Researcher: The target is a DUF3237 domain-containing protein from Leotiomyceta.

Target sequence: MTGFPSLQPAFTVRVHIDAPMQVGGQSGPGLVIVPMVSGTIKSEGGFEPKLDGELHGVGYDYIHNDTNGGNMRLDVRSQVKTADGTILAMYYKGTVALTPGVVAMLSGSPDAKTTDYGDSFVTFSFETGSDKYKDLQNGTYVAAGHFVKEGGGVIVEYKVSKAIV

Starting minibinder: DDDDRSSSYDDRLFRQALRNLRRAVRRAESDGDDDARVWRRLIAHGVMIAMSFPGHPDVDEVRRILEDLFDILERREQ

Co-folded model of the target and the binder:
């Protein structure tokens, strides 16, 4: 017994991002806002509460680049609607390393390929007034993300795990 | 007409952004900069341009700059 947590697979989130809104700033790397225009959340086997939902409306990622240039720093506010009609606020924050594979995907290179996991890590959190989903709000969630080449859009896929002991 | 004005506006913004990126790259090259953080910041800058103008017919110019920046970064991290 070490006290270091283990990770239980919880759910997969996939999001479709659209062109960024360049906001800028007065004193360094500026703000970029990336809209999330569709997406899904689906629980892994054995995870409770069972999740089956879609991004509701548009979510927004308020991105700042690190001053050392190594990471995009993500700050997402979004909302999902479950199959039973419940709205969950879904937040996540973390980083994307600007590696050659990630840059090829984000810049729209014709040579871009689905990236391996390892370049993006985020934490998820939720708000809900639903008794059915209340345990989701109480969990601690970490995720690995990668960029998926499908069709003409950019998809980000997150494999999200719950911290357990 | 609105489409033409919109296209011209987007092209002007793209050209300004590309010119600024090229100027920043030339400055870093001229300074002989050994700091990997400088080159990584230029990569981040170029990515934001490419993401902001994905349909621009000349966005490949930004992609080529990004490739060159990674070549520079790899050399400096040897």
């Amino acid at each position: 017994m070490t006290g270091f947590p283990s990770l239980q697979p919880a759910f997969t989130v996939r999001v479709h991002i659209d062109a960024p809104m360049q906001v800028g700033g007065q004193s360094g790397p500026g703000l970029v806002i990336v809209p999330m225009v569709s997406g899904t959340i689906k629980s892994e086997g054995g995870f409770e509460p069972k999740l089956d939902g879609e991004l509701h409306g548009v979510g927004y990622d308020y991105i700042h680049n690190d001053t050392n240039g190594g990471n995009m720093r993500l700050d997402v506010r979004s909302q999902v609607k479950t199959a039973d009609g419940t709205i969950l606020a879904m937040y996540y924050k973390g980083t994307v390393a600007l590696t050659p594979g990630v840059v090829a995907m984000l810049s729209g290179s014709p040579d871009a390929k689905t990236t391996d996991y390892g370049d993006s890590f985020v934490t998820f959190s939720f708000e809900t007034g639903s008794d059915k989903y209340k345990d989701l709000q109480n969990g601690t969630y970490v995720a690995a993300g990668h960029f998926v080449k499908e069709g003409g859009g950019v998809i980000v896929e997150y494999k999200v795990s719950k911290a357990i002991v | 007409d609105d489409d033409d004005r919109s296209s011209s506006y987007d092209d002007r913004l793209f050209r300004q952004a590309l010119r600024n990126l090229r100027r920043a790259v030339r400055r870093a090259e001229s300074d002989g900069d050994d700091d990997a953080r400088v080159w990584r910041r230029l990569i981040a800058h170029g990515v934001m341009i490419a993401m902001s103008f994905p349909g621009h017919p000349d966005v490949d110019e930004v992609r080529r700059i990004l490739e060159d920046l990674f070549d520079i970064l790899e050399r400096r991290e040897q």

Modeller: All structures here are computed, so every effect on binding is a prediction rather than a measurement.

Researcher: If the starting binder acquires Arg37Met+Arg40Met, which way would binding move?

Modeller: Sharply downward, the predictions say. In the binder's second helix, Arg37 lies against the target's Asn68 and Arg40 against its Gly69. With both methionines, no reliable bound pose emerges. Losing two charged, hydrogen-bonding groups beside a polar loop may be costly, though their effects can't be separated. The starting design remains the running best.

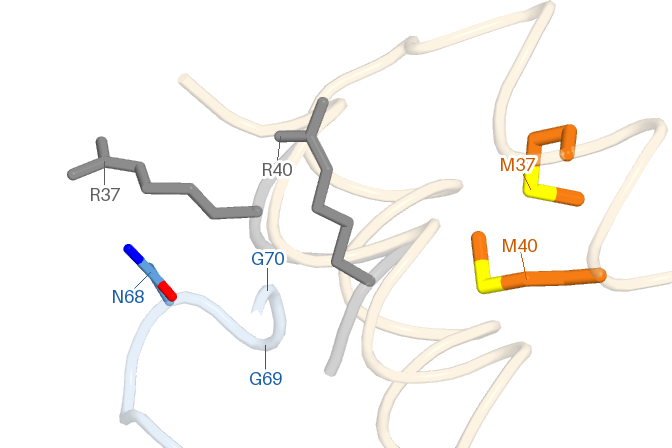
Arg37Met+Arg40Met overlaid on the earlier pose near target Asn68, Gly69 and Gly70, with old side chains gray, new ones orange and target residues blue. In every panel, a dashed line is a polar contact in that particular model; the text follows the consensus of the predictions, so the two can differ.

Researcher: Would Met48Ile+Phe70Leu make this binder worse or better?

Modeller: Better, as modelled. In the second helix, Ile48 keeps methionine's contacts with target Val32 and Met72 and adds Gln22. In the third, Leu70 keeps phenylalanine's contacts with target Pro100 and Val103 but gives up Thr99. Binder Arg41 also stops packing against target Thr67. Compact hydrophobic side chains may fit these patches more neatly, but neither mutation can claim the gain alone. Both enter the running best.

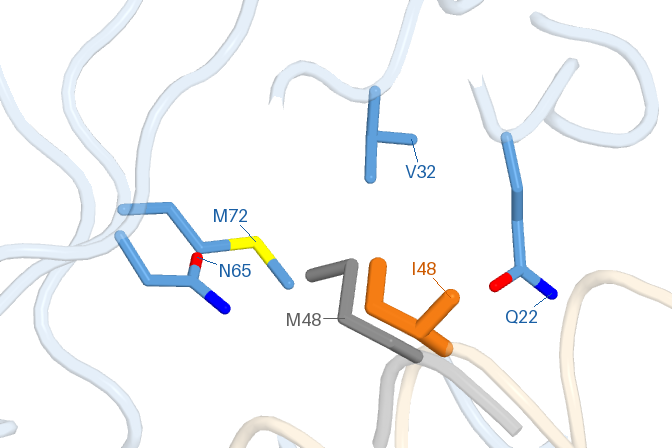
Met48Ile beside target Gln22, Val32, Asn65 and Met72.

Researcher: Should Leu66Lys+Leu70Ile be avoided?

Modeller: Yes, predicted binding drops steeply. Both third-helix leucines rest on target Val103, with Leu70 also on Pro100, and the variant has no dependable placement. Lysine brings charge to a hydrophobic patch, while isoleucine branches closer to the backbone than leucine. Either could disturb the fit.

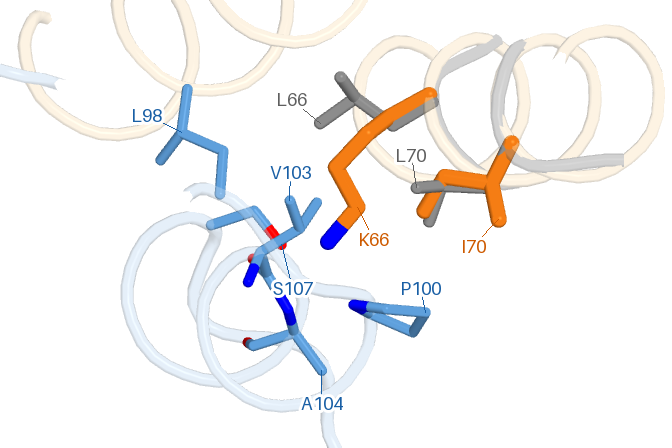
Leu66Lys+Leu70Ile overlaid on the earlier pose near target Pro100, Val103 and Ser107.

Researcher: Suppose the running best takes Arg40Ser+Ile48Leu+Leu66Lys+Leu70Ala. Where does binding go?

Modeller: Far down, by prediction, and the binding geometry becomes uncertain. The original residues cover the target's Gly69, the strand patch around Val32, and the helix around Val103. Serine and alanine offer much less surface, leucine reshapes position 48, and lysine again replaces a hydrophobic contact. The loss could be spread among them.

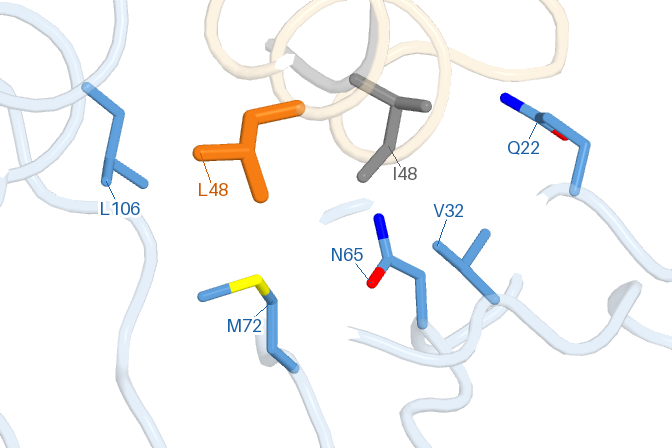
Ile48Leu beside target Gln22, Val32 and Met72.

Researcher: Does Leu13Glu+Asp31Glu+Ser52Thr+Gly55Lys help or hurt?

Modeller: It is predicted to help, and all four mutations join the running best. Positions 13 and 31 in the binder's first helix, and 55 in a loop, have no consistent target contact before or after. In the second helix, Ser52 hydrogen-bonds to target Gln22, whereas Thr52 only grazes Ala19, Pro20 and Gln22. Binder Ile48 also loses target Met72, and binder Arg63 loses Ser109. These contacts don't explain the gain; an effect on the binder's own fold is possible.

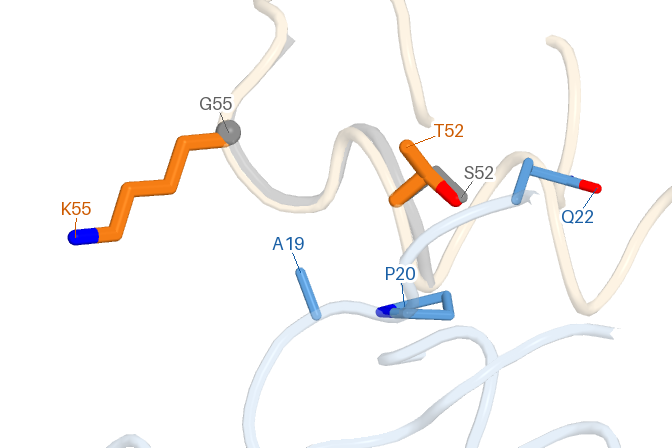
Ser52Thr+Gly55Lys with target Ala19, Pro20 and Gln22.

Researcher: Is Arg40Lys+Ile48Phe something to avoid?

Modeller: Not necessarily; predicted binding is about level. Lys40 keeps the positive charge and the contact with target Gly69, adding Gly70. Phe48 stays on target Val32 and trades Gln22 for Pro20, Ile63 and Met72, while binder Ile43 picks up target Leu98. The strand patch seems to have room for a ring, but broader contact brings no net gain, so the running best stays.

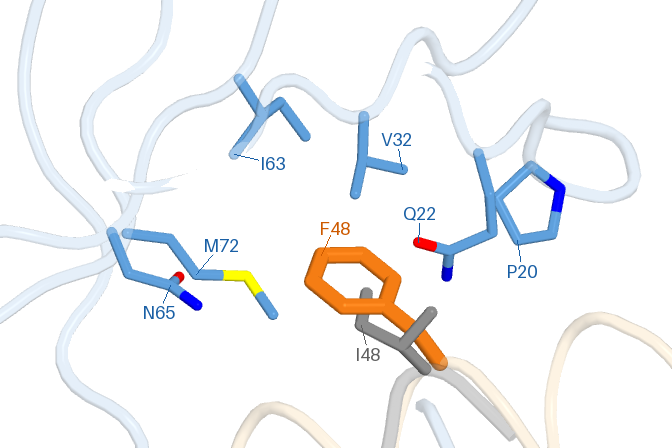
Ile48Phe among target Pro20, Val32, Ile63 and Met72.

Researcher: Which direction would binding take with Arg41Ile+Leu66Met?

Modeller: A large step down is expected. Arg41, in the second helix, packs against target Thr67 and hydrogen-bonds to its backbone. Isoleucine's side chain cannot make that bond and only brushes Thr67, Asn68 and Gly69. Met66 still meets target Val103. Binder Val47 and Ile48 gain target Met72, and Arg63 regains Ser109, without rescuing the design. The lost hydrogen bond is a plausible cause, though methionine may contribute.

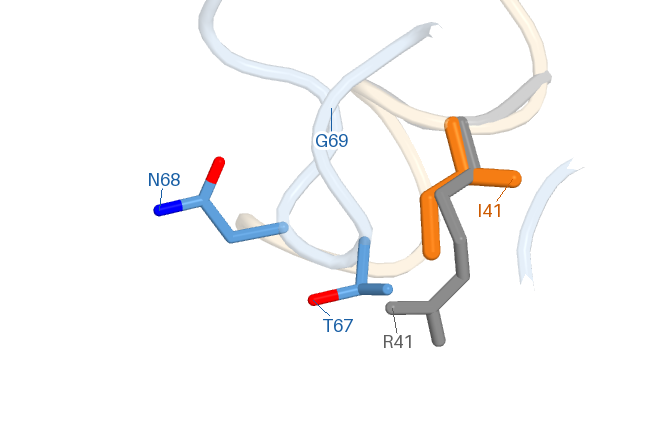
Arg41Ile beside target Thr67, Asn68 and Gly69.

Researcher: Would the binder be better or worse with Arg37Tyr+Leu66Tyr?

Modeller: Much worse in the predictions. Arg37 sits against target Asn68 and Leu66 against Val103, but with the tyrosines there is no trustworthy pose. A bulky ring with a hydroxyl may fit poorly where leucine meets the target's helix, although position 37 changes too.

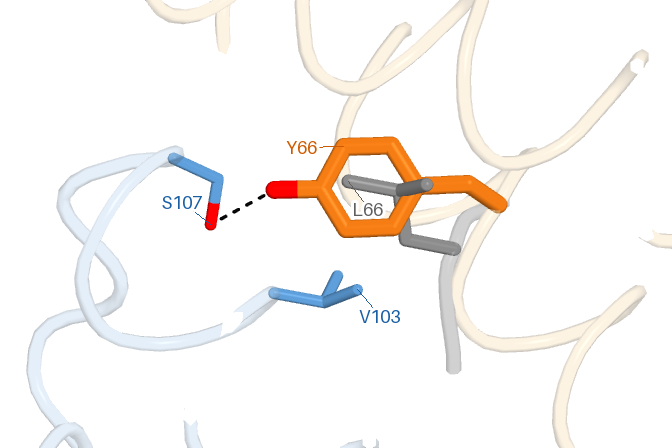
Leu66Tyr near target Val103 and Ser107.

Researcher: Should we steer clear of Arg37Phe+Ala44Thr+Ala50Lys+Leu66Phe?

Modeller: Yes, modelled binding falls heavily and no convincing complex forms. In the second helix, Ala44 lightly touches target Asn65 and Leu98, and Ala50 fits against Ser107. Both become larger, while rings replace the side chains facing target Asn68 and Val103. Crowding is a reasonable guess, but I can't assign it to one position.

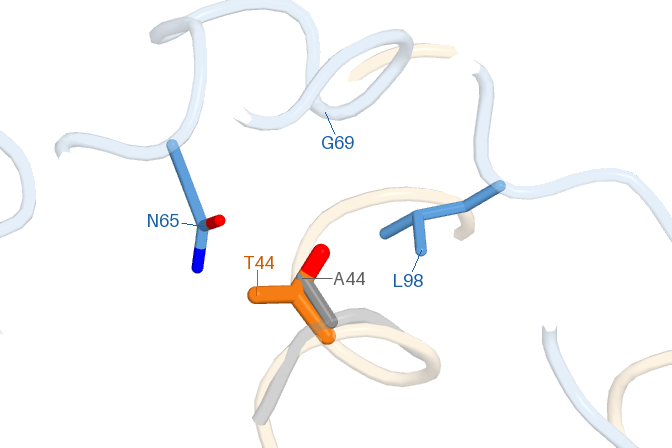
Ala44Thr overlaid on the earlier pose near target Asn65, Gly69 and Leu98.

Researcher: If the running best gains Arg37Tyr+Ile48Glu, how does binding respond?

Modeller: It goes down, as computed. Tyr37 still meets target Asn68, and Glu48 keeps isoleucine's partners, Gln22 and Val32. The chemistry differs, though: a carboxylate against valine probably sheds water without compensation. Tyr37 may share the cost, but a pose survives with it here, which casts more suspicion on Tyr66 in the double-tyrosine round.

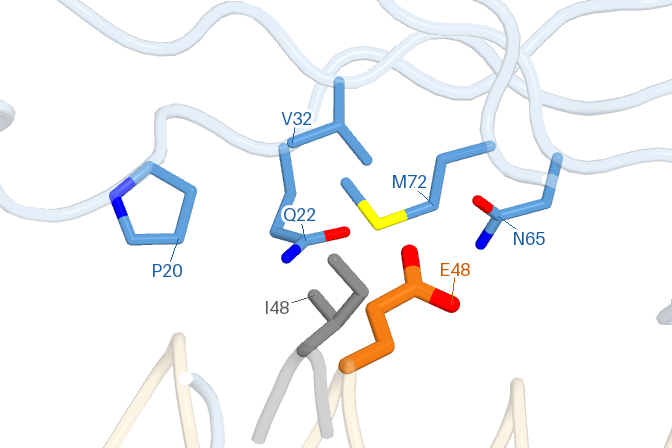
Ile48Glu beside target Gln22, Val32 and Met72.

Researcher: Would Arg37Ser+Ile43Val+Ile48Met+Arg63Asp strengthen or weaken binding?

Modeller: The prediction is a severe weakening. Ser37 retains target Asn68, second-helix Val43 sits more firmly on Val103 than isoleucine does, and Met48 keeps Val32 while swapping Gln22 for Met72. The clearest change is in the third helix. Arg63 packs on target Ser107 and Gly108 and hydrogen-bonds to their backbone, whereas Asp63 only skims Ser107, Ser109 and Pro110. Aspartate is short and cannot donate to backbone carbonyls, making it the leading suspect among the four.

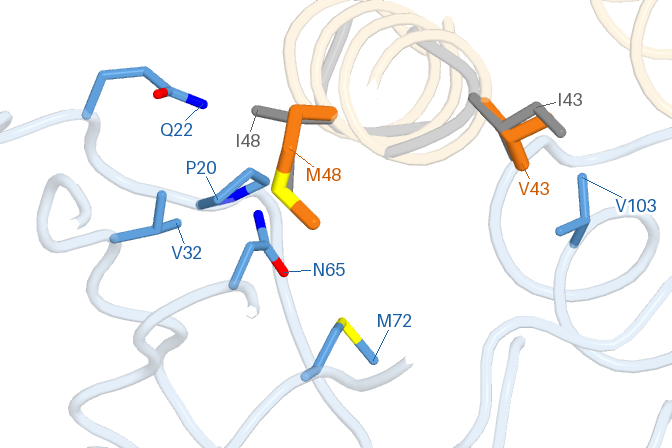
Ile48Met+Ile43Val with target Gln22, Val32, Met72 and Val103.

Researcher: Is there reason to avoid Arg37Val+Ala44Arg?

Modeller: Not particularly; the pair is predicted to be roughly neutral. Val37 preserves the contact with target Asn68, and Arg44 packs against Asn65 and Leu98, which alanine hardly reaches. Arginine at 37 is therefore dispensable in this combination, and position 44 has room for a long, flexible side chain. A gain might be offsetting a loss. The running best is unchanged.

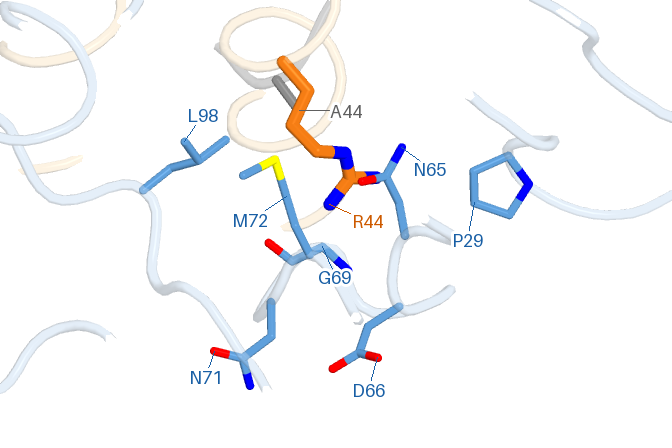
Ala44Arg near target Asn65, Met72 and Leu98.

Researcher: With Val47Phe+Thr52Phe added, which way does binding shift?

Modeller: Strongly downward in the modelling, with no settled pose. Val47, in the second helix, nestles against target Val103 and Leu106, while Thr52 lies at the fringe near Ala19, Pro20 and Gln22. Phenylalanine suits hydrophobic partners chemically, but a ring in valine's space may push the helices apart. The ring at 52 could also interfere.

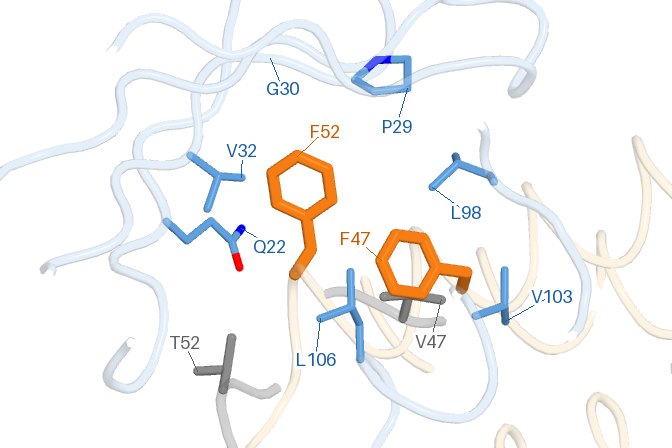
Val47Phe+Thr52Phe with target Gln22, Val32, Val103 and Leu106.

Researcher: Does Arg37Tyr+Arg40Glu leave the binder better or worse?

Modeller: Worse, according to the predictions. Tyr37 holds the contact with target Asn68. Glu40 keeps Gly69 and adds both packing and a backbone hydrogen bond at Gly70, so the contacts don't account for the decline. Replacing two positive side chains with a neutral and a negative one may matter, but that is conjecture.

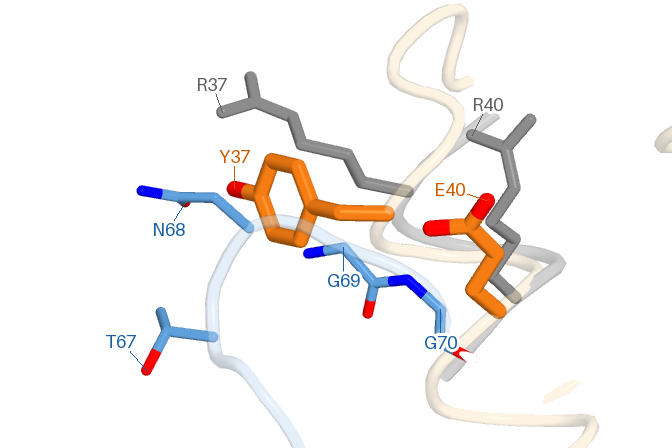
Arg40Glu+Arg37Tyr beside target Asn68, Gly69 and Gly70.

Researcher: Should Arg37His+Arg40Leu+Thr52Ile+Leu66Phe be avoided?

Modeller: Yes, expected binding drops a long way, and the binder finds no reliable position. The arginines facing target Asn68 and Gly69 disappear, the threonine near Gln22 becomes hydrophobic, and a ring again replaces the leucine on Val103. This echoes earlier losses involving positions 40 and 66 without isolating either.

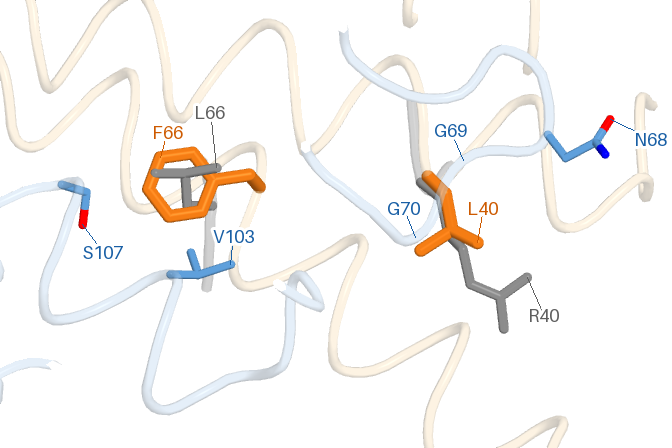
Arg40Leu+Leu66Phe with target Asn68, Gly69, Val103 and Ser107.

Researcher: If the running best acquires Arg40Ala+Arg63Asn, where would binding head?

Modeller: Steeply down, by prediction. Ala40 still touches target Gly69, and binder Ala44 now packs on Asn65. Asn63 hydrogen-bonds to target Ser107 but loses arginine's packing there and its hold on Gly108. Like aspartate, it may be too short to span that loop, although removing the charge at 40 could also hurt.

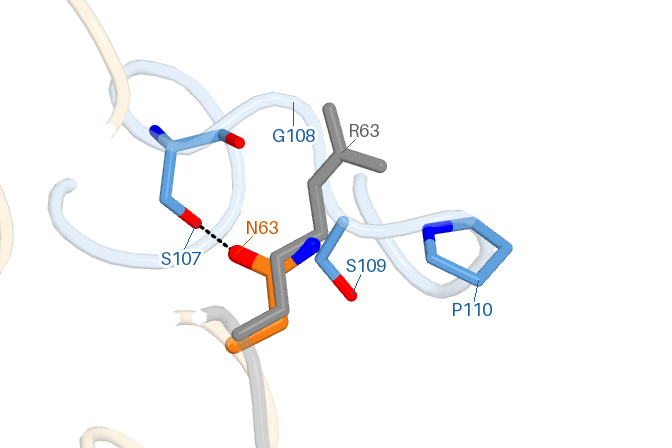
Arg63Asn beside target Ser107, Gly108, Ser109 and Pro110.

Researcher: Which design comes out best overall?

Modeller: The one combining Met48Ile+Phe70Leu with Leu13Glu+Asp31Glu+Ser52Thr+Gly55Lys. It is predicted to bind better than the starting design, with a confidently modelled interface.

Final sequence: DDDDRSSSYDDREFRQALRNLRRAVRRAESEGDDDARVWRRLIAHGVIIAMTFPKHPDVDEVRRILEDLLDILERREQ

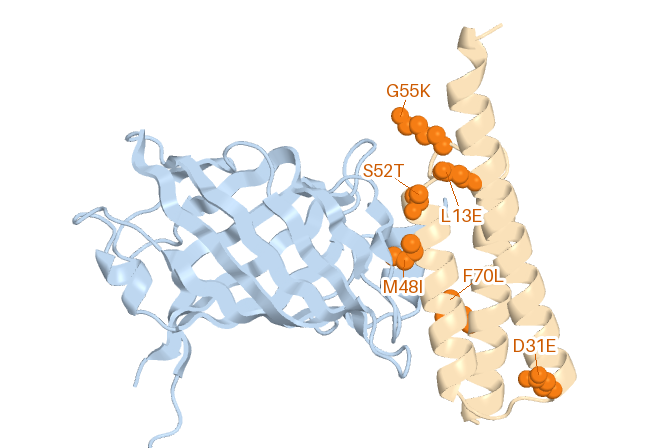
The final complex, with the target pale blue, the binder pale orange and side chains that differ from the start as orange spheres.

Researcher: What does this target want from a binder?

Modeller: The predictions favor a hydrophobic center with long, positive side chains at its edges. Binder Val47, Leu66 and Leu70 gather around target Val103, Ala50 fits against Ser107, and Met51 covers Pro20 and Leu106. Position 48, facing target Val32, does best as isoleucine and appears to tolerate phenylalanine.

At the edges, the predictions favor Arg41 and Arg63, which hydrogen-bond to the target's backbone at Thr67 and at Ser107 and Gly108. Arginine or lysine suits position 40 beside target Gly69, while 37 and 44 allow some variation. Binder Glu67 sits near the like-charged target Asp111, a possible weakness that no round tests.

The predictions argue against replacing Leu66, shortening Arg41 or Arg63, removing the positive charge at 40, placing an acid at 48, or adding bulk at 47 or 50. Every round combines mutations, so these preferences are inferences, and extra contacts alone don't guarantee better predicted binding.